User: The target is the ABC-type transport auxiliary lipoprotein component domain-containing protein from Gammaproteobacteria, and the binder is a nanobody.

Target sequence: MKTRPLLCLATATLLAGCAGSASSPSLFVLDPGSARQPMSAAATARTQLMVAPVEIAPVLDERGIVYQTGPHRVVIANHNRWAAPLGEQLRESLIATLAEELTDIQVVRRADSATTDRYTLRTRVEQFMGHYDGQARIVGEWQLDDPEGRAVVRQPFLQEVALTNDGYEALVESLAEGWQATGQAMAPAISRATSDRSR

Starting nanobody: QVQLQESGGGLVQAGGSLRLSCAASGSVSDIAAMDWDRQAPGKQRELVATILGRRHILYADSVKGRFTISRDNAKNTVYLQMNSLKPEDTAVYYCNAVKKVGEGRYADYWGQGTQVTVSS

A model of the two together, with the target as the first chain:
């Protein structure tokens, strides 16, 4: 039957990327997002760190989990996808990690209030994927802008976590571990830069 | 240098099974990943299943639950067990191996391919 079934592709398959089947994708989160510490001490901090939206490379700007199978080959999975846009998940996880690491700095999504020492963290992620060498790989760079908008720290990151178990769940666990470690590695440099300004 | 030889292809009716083999020979140390790709007529080559590093297995969504990749360490051979075959699985199937050839440098090697034809 020759139908014009644009409607068929617009139904349940929109969630699965228009594959033409009714199968539901597996959806993944980086951070279950449950246990932020109370921020009463950080809420009185004079210094504020605004975490800007995380920029991601175009290949990562897909809902599918990405893995690299050879020097010039990637796969973007259609049925194993991020439950929310990856950039948003990276940002929320980074905020949580930095809030735990930076006890005298208020870490926020939006800059608001009368705080005069307001820094901005800008992050670009180039790789966030399984890799043919058996690693989960996280590659990018971050930059800290002072209150005048000048870059006072600029550092690349490369984080690798060994892939030891099968499947997409294990890949996501390794990526989440690596992203947490990336945020933890940023914290000392942020603390120094904000302290140097106070002097 | 790695040489890859596929075998096990052929003609099978829909719903049937085939087992592909890919035997690696030559300088087989430092193989990081092995995978199976396929290319149907007029289509681009696509991944079917991979073992990233030595043990992390991922499948293309179209074959998950029907195909199984495995390895025989004693024979340096990787297998693709293909069950519940469909006409859409008709393609040339290629084995690939990614080998470390220097610090931070990798090369991949391909077999000649083996034809799989699934008749309805």
């Amino acid at each position: 039957m020759k139908t014009r079934p644009l409607l068929c592709l617009a139904t349940a398959t929109l969630l699965a990327g228009c594959a033409g089947s009714a199968s539901s994708p597996s959806l993944f989160v980086l951070d279950p997002g449950s246990a932020r510490q109370p921020m009463s001490a950080a809420a009185t901090a004079r210094t504020q760190l605004m975490v800007a939206p995380v920029e991601i490379a175009p290949v990562l700007d897909e809902r599918g989990i990405v893995y690299q199978t050879g020097p010039h080959r990637v796969v973007i999975a259609n049925h194993n996808r991020w439950a929310a846009p990856l950039g948003e998940q990276l940002r929320e996880s980074l905020i949580a990690t930095l809030a735990e690491e930076l006890t005298d700095i208020q870490v926020v999504r939006r800059a608001d209030s009368a705080t005069t020492d307001r820094y901005t963290l800008r992050t670009r992620v180039e790789q966030f994927m399984g890799h043919y060498d058996g690693q989960a790989r996280i590659v990018g760079e971050w930059q800290l802008d002072d209150p005048e908008g000048r870059a006072v720290v600029r550092q690349p990151f490369l984080q690798e976590v060994a892939l030891t178990n099968d499947g997409y769940e294990a890949l996501v666990e390794s990526l989440a571990e690596g992203w947490q470690a990336t945020g933890q590695a940023m914290a000392p440099a942020i603390s120094r830069a904000t302290s140097d300004r106070s002097r | 240098q790695v040489q890859l030889q596929e075998s096990g292809g052929g003609l099978v009716q829909a719903g049937g099974s085939l087992r592909l083999s890919c035997a690696a020979s030559g300088s087989v140390s430092d193989i990081a990943a092995m995978d199976w790709d396929r290319q149907a007529p007029g289509k681009q080559r696509e991944l079917v299943a991979t073992i990233l590093g030595r043990r992390h297995i991922l499948y293309a969504d179209s074959v998950k639950g029907r195909f199984t990749i495995s390895r025989d360490n004693a024979k340096n051979t990787v297998y693709l067990q293909m069950n519940s075959l469909k006409p859409e699985d008709t393609a040339v199937y290629y084995c690939n191996a990614v080998k470390k050839v220097g610090e931070g440098r990798y090369a991949d090697y391909w077999g000649q391919g083996t034809q799989v034809t699934v008749s309805s």

Every structure and every binding result discussed here is computed by a model; none has been measured.

The first variant is Thr50→Glu/Val98→Ile/Asp108→Ser, counting residues straight along the chain. In the starting design, the incumbent, Thr50 in the second binding loop (CDR2) rests on target Tyr67. In CDR3, Val98 sits against target Tyr132 and Asp108 against target Pro71. What happens?

Expert: The variant is expected to be a much weaker binder, so the incumbent stays. The model no longer settles on a way for the two proteins to fit together. One plausible factor is Glu50, which puts a negative charge beside the ring of Tyr67, but the three substitutions can't be separated.

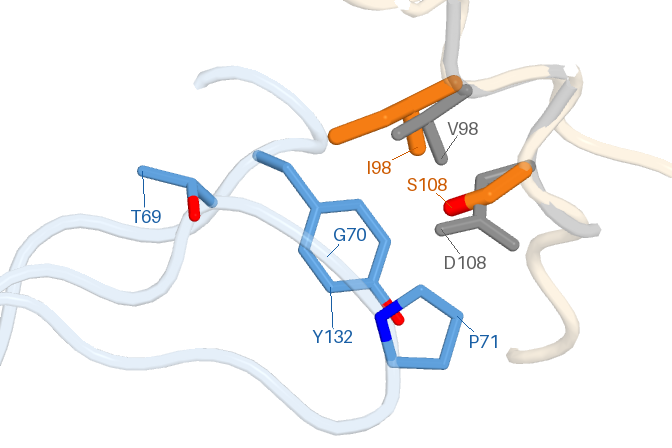
Val98→Ile and Asp108→Ser laid onto the earlier design's pose, near target Pro71 and Tyr132 (old side chains gray, new ones orange, target residues blue). Here and below, any dashes link polar atoms that lie close in one sampled model; only those that persist from model to model count as bonds in the text.

User: Next, Asp35→Glu/Val98→Met/Tyr106→Phe on the same incumbent. Asp35, in CDR1, only grazes target Thr69, while Val98 and Tyr106, both in CDR3, lie against target Tyr132.

Expert: This one is predicted to bind far more weakly, and it is dropped. Again no dependable placement emerges. Phe106 keeps the aromatic ring but loses the polar hydroxyl, which may matter; so may the longer Glu35 or the reshaped Met98.

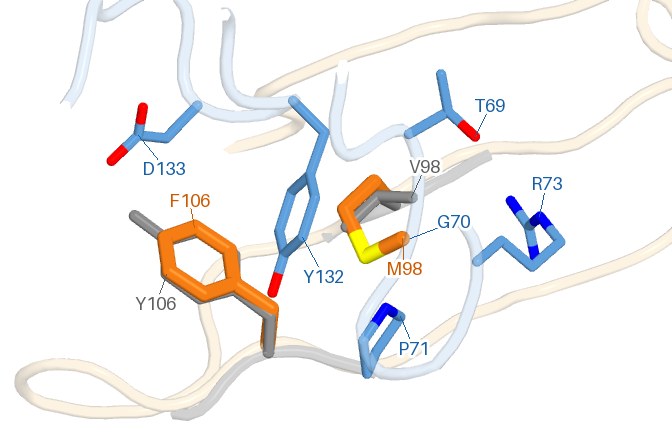
Val98→Met and Tyr106→Phe, with target Pro71, Arg73 and Tyr132.

User: What about Thr50→Ser/Leu52→His/Arg55→Gln, all in CDR2? Thr50 touches target Tyr67, Leu52 spans target Tyr67, Thr69, Gly130, His131 and Tyr132, and Arg55 lies against target Thr164.

Expert: The trio is predicted to be strongly deleterious, and the incumbent holds. The modelled complex loses its defined arrangement. Leu52 has the most contacts of the three, and swapping its nonpolar side chain for polar His probably suits that patch poorly, though the blame can't be assigned.

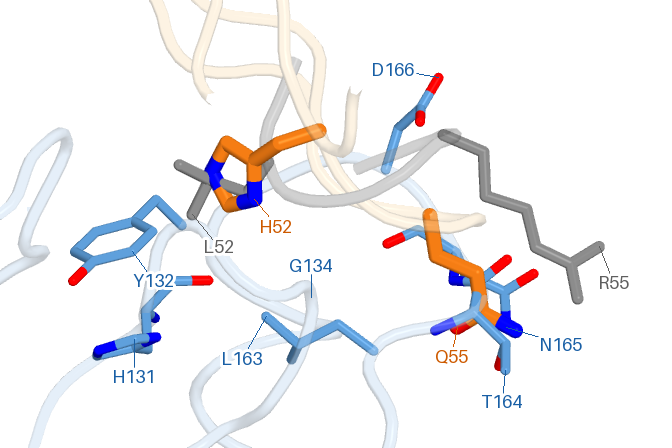
Leu52→His and Arg55→Gln laid onto the earlier design's pose, near target His131, Tyr132 and Thr164.

User: Now a single substitution, Ala107→Val in CDR3. Ala107 has no lasting contact with the target.

Expert: Ala107→Val is predicted to be beneficial, and the variant becomes the new incumbent. Val107 now just reaches target Pro71. A slightly larger nonpolar side chain next to a nonpolar proline is a reasonable explanation, though the added contact is small.

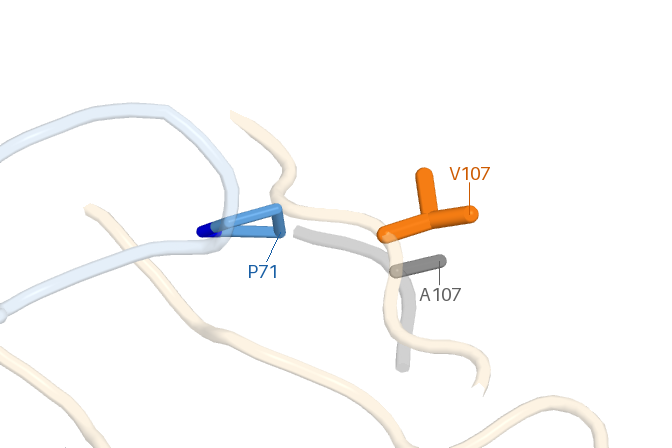
Ala107→Val beside target Pro71.

User: With Val107 in place, try Leu58→Ile. Leu58, at the end of CDR2, nestles among target Tyr67, Gly167 and Tyr168.

Expert: It is expected to be a weaker binder, by a clear but not drastic margin, so Leu58 stays. Ile58 meets the same three target residues, so the contacts don't explain the drop. Ile is as nonpolar as Leu but branches differently, and shape may be what counts.

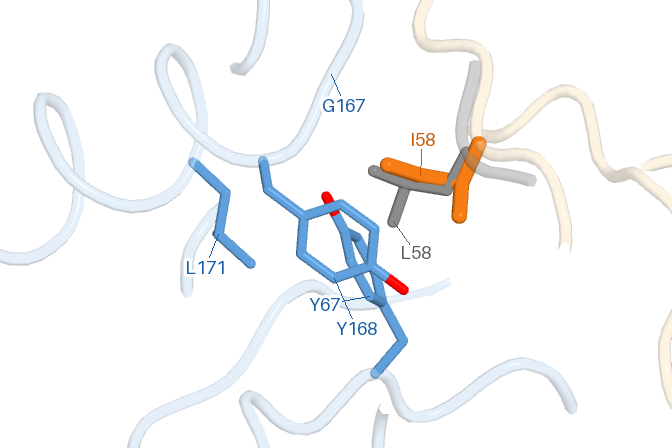
Leu58→Ile among target Tyr67, Gly167 and Tyr168.

User: And Ala32→Ser in CDR1? Ala32 makes only a light contact with target Tyr132.

Expert: The variant is predicted to bind more weakly, and the incumbent is kept. Ser32 has the same light contact, and the framework residue Asp37 even gains a salt bridge with target Arg73. Nothing in the contacts accounts for the loss; the added polarity is only a possible cause.

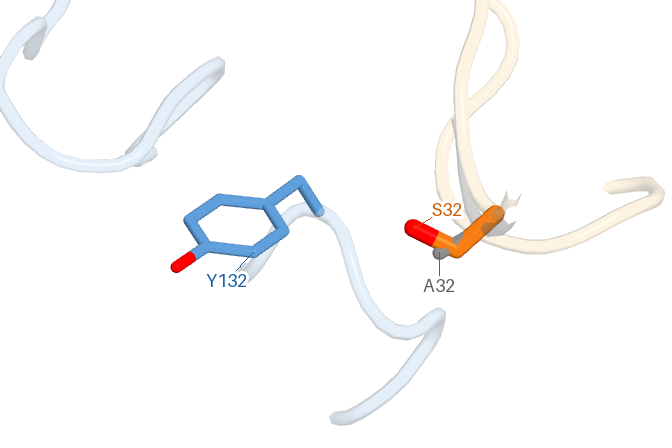
Ala32→Ser next to target Tyr132.

User: Then Asp35→Ile/Tyr106→Trp/Asp108→Met. In this incumbent Asp35 and Asp108 both form salt bridges with target Arg73. Asp108 also touches target Pro71, and Tyr106 covers target Tyr132.

Expert: A much weaker binder is expected, and none of the three is carried forward. Here the model does give a pose: Ile35 rests on Thr69, Trp106 on Tyr132 and Asp133, and Met108 on Arg73. Asp37 picks up a salt bridge with Arg73, but Asn96 loses its hydrogen bond there. Removing two negative charges that pair with Arg73 is the likeliest problem.

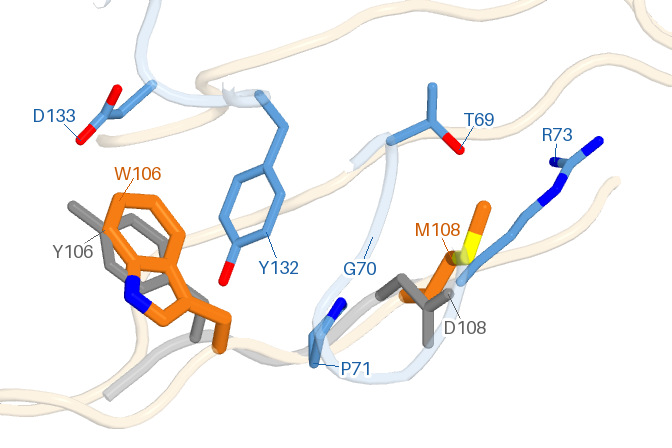
Tyr106→Trp and Asp108→Met, with target Pro71, Arg73, Tyr132 and Asp133.

User: How does His56→Trp/Leu58→Val/Asp108→Thr fare? The His56 side chain hydrogen-bonds to the backbone of target Asn165 and lies against target Leu163, Asp166 and Leu171. Leu58 and Asp108 have the contacts already described.

Expert: The combination is predicted to be strongly deleterious and goes no further. The predicted complex has no reliable geometry. Thr108 cannot replace the charge that Asp108 offers Arg73, which may contribute, but the other two changes are equally open to suspicion.

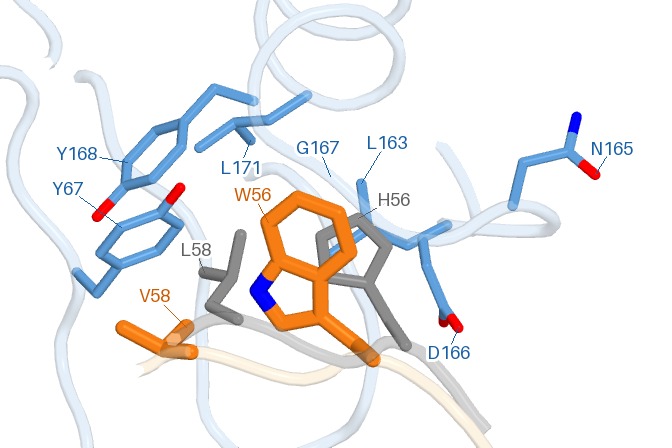
His56→Trp and Leu58→Val, with target Tyr67, Asn165, Asp166 and Tyr168.

User: Leu58 again, this time alone: Leu58→Arg, facing the same target Tyr67, Gly167 and Tyr168.

Expert: This variant is predicted to bind far more weakly, and Leu58 remains. The model can't place the binder with any confidence. Since nothing else changes, the loss belongs to this substitution. A long, charged side chain probably fits badly where a compact nonpolar one sat.

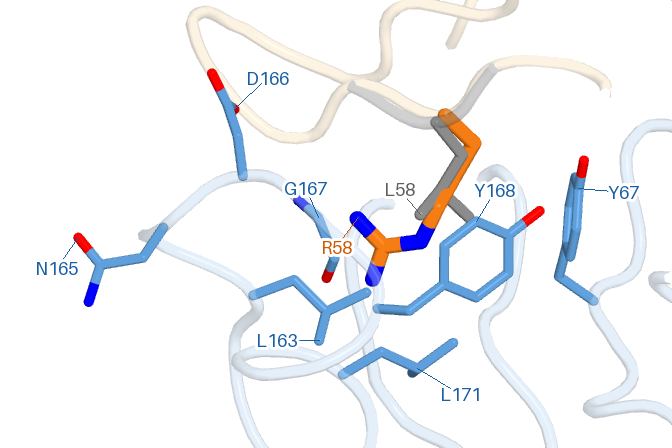
Leu58→Arg laid onto the earlier design's pose, near target Tyr67, Gly167 and Tyr168.

User: Consider Ala32→Glu/Asp35→Glu/Arg55→Met. Ala32 lightly meets target Tyr132, Asp35 pairs with target Arg73, and Arg55 brushes target Leu163, Thr164 and Asp166.

Expert: It is expected to be a much weaker binder, leaving the incumbent unchanged. The predicted docking falls apart. Met55 removes a positive charge close to the negative Asp166, one possible reason among three changes.

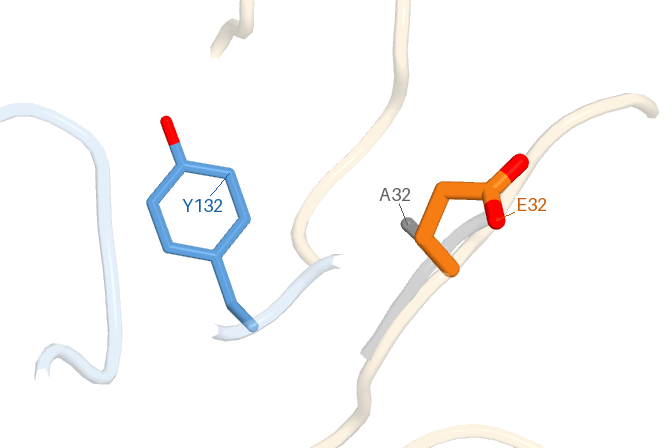
Ala32→Glu laid onto the earlier design's pose, near target Tyr132.

User: What does Ile57→Val do? Ile57, in CDR2, lies on target Asp166, and its backbone hydrogen-bonds to Asp166 and to the backbone of target Gly167.

Expert: Ile57→Val is predicted to be deleterious, though not severely, and Ile57 stays. Val57 keeps all of those contacts, and Asp37 gains a salt bridge with Arg73. The one clear difference is that Val is smaller, so it may fill the space less well.

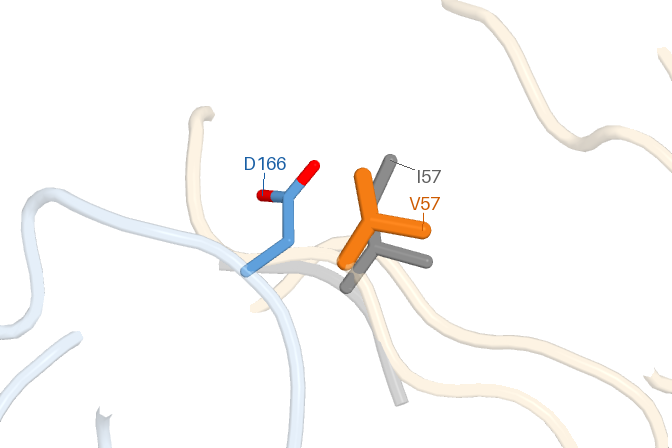
Ile57→Val against target Asp166.

User: Next comes Gly53→Pro/Ile57→Asn/Tyr106→His. Gly53 shares a backbone-to-backbone hydrogen bond with target Tyr132, Tyr106 covers that same residue, and Ile57 is as just described.

Expert: The variant is predicted to bind far more weakly and is set aside. No trustworthy pose remains. Asn57 trades a nonpolar side chain for a polar one, which could hurt, but the changes at 53 and 106 may do so too.

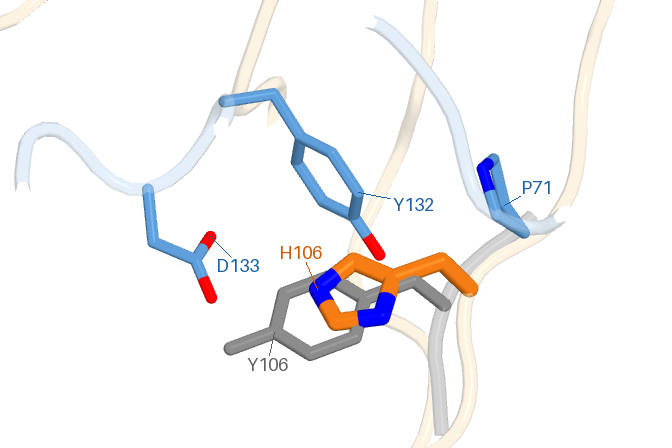
Tyr106→His, with target Pro71, Tyr132 and Asp133.

User: And Asp35→Glu/Leu52→Glu/Val107→Leu? Asp35 pairs with target Arg73, Leu52 lies across target Tyr67, Gly130, His131 and Tyr132, and Val107 just reaches target Pro71.

Expert: Together they are predicted to be strongly deleterious, so the incumbent stands. The interface is no longer defined in the model. A charged Glu52 in place of a nonpolar Leu is a likely contributor, though not an isolated one.

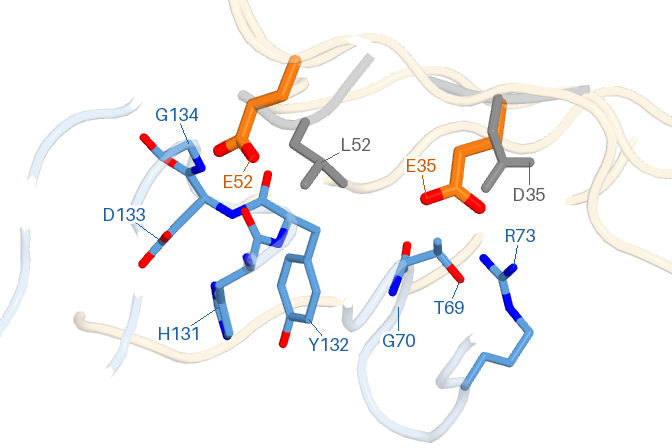
Leu52→Glu and Asp35→Glu laid onto the earlier design's pose, near target Arg73, His131 and Tyr132.

User: Now Leu52→Met/Arg54→Gly/Tyr106→Trp. Leu52 and Tyr106 have the contacts already given; Arg54, in CDR2, has no steady contact with the target.

Expert: This variant is predicted to bind more tightly and becomes the new incumbent, with all three substitutions carried forward. Met52 touches Tyr67, Thr69 and Tyr132, giving up Gly130 and His131. Trp106 covers both Pro71 and Tyr132, and Gly54 still touches nothing steadily. The larger aromatic surface of Trp106 may help, but the gain belongs to the trio.

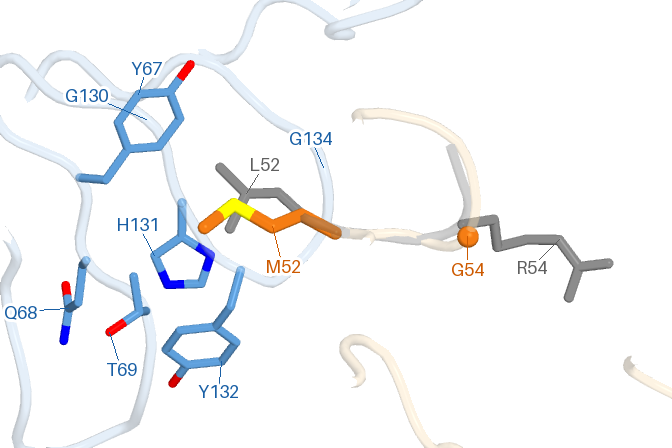
Leu52→Met and Arg54→Gly, with target Tyr67, Thr69, His131 and Tyr132.

User: On that incumbent, Asp35→Ala removes the side chain that forms a salt bridge with target Arg73. What is the effect?

Expert: It is predicted to be neutral, and the incumbent keeps Asp35. Ala35 has no steady contact, Met52 loses Thr69, and Leu58 loses Gly167. Asp108 still pairs with Arg73, which may soften the loss of one charge.

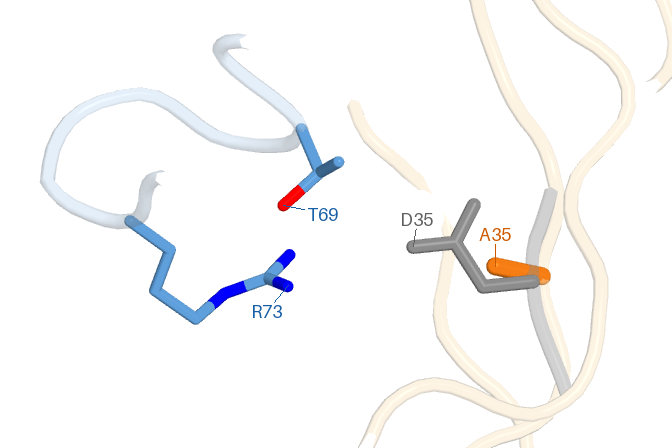
Asp35→Ala, with target Thr69 and Arg73.

User: Which design is the best overall?

Expert: The one carrying Ala107→Val, Leu52→Met, Arg54→Gly and Tyr106→Trp. It is expected to be a much stronger binder than the starting design.

Best design: QVQLQESGGGLVQAGGSLRLSCAASGSVSDIAAMDWDRQAPGKQRELVATIMGGRHILYADSVKGRFTISRDNAKNTVYLQMNSLKPEDTAVYYCNAVKKVGEGRWVDYWGQGTQVTVSS

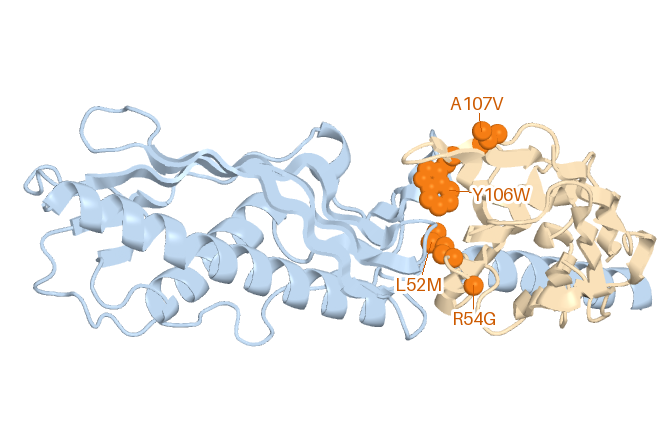
The whole final complex, target pale blue and nanobody pale orange, with the side chains that differ from the start as orange spheres.

User: So what does this target want from a binder?

Expert: The predictions favor a largely nonpolar CDR2 with a few well-placed polar contacts. Leu58 is the clearest case: Ile is worse and Arg far worse, each tested alone. At 57, Ile is favored over the smaller Val. Position 52 seems to want a nonpolar side chain, Leu or Met; His and Glu appear only in failing combinations. His56 and Gly53 supply hydrogen bonds, and their replacements also fail only in company.

In CDR3, Val107 is favored over Ala near Pro71. A broad aromatic at 106 suits Pro71 and Tyr132, yet Trp106 appears in both a losing and a winning trio, so it is no guarantee.

Arg73 calls for negative charge nearby. Asp108 is worth keeping, though it was never tested alone, while Asp35 looks dispensable when Asp108 remains. In CDR1, small, nonpolar Ala32 is favored over Ser.

What to avoid, then, is charge at 58, probably charge at 52, and stripping away both acids that face Arg73. Matching contacts are no assurance either: Ile58 and Val57 keep theirs and are still predicted to bind more weakly.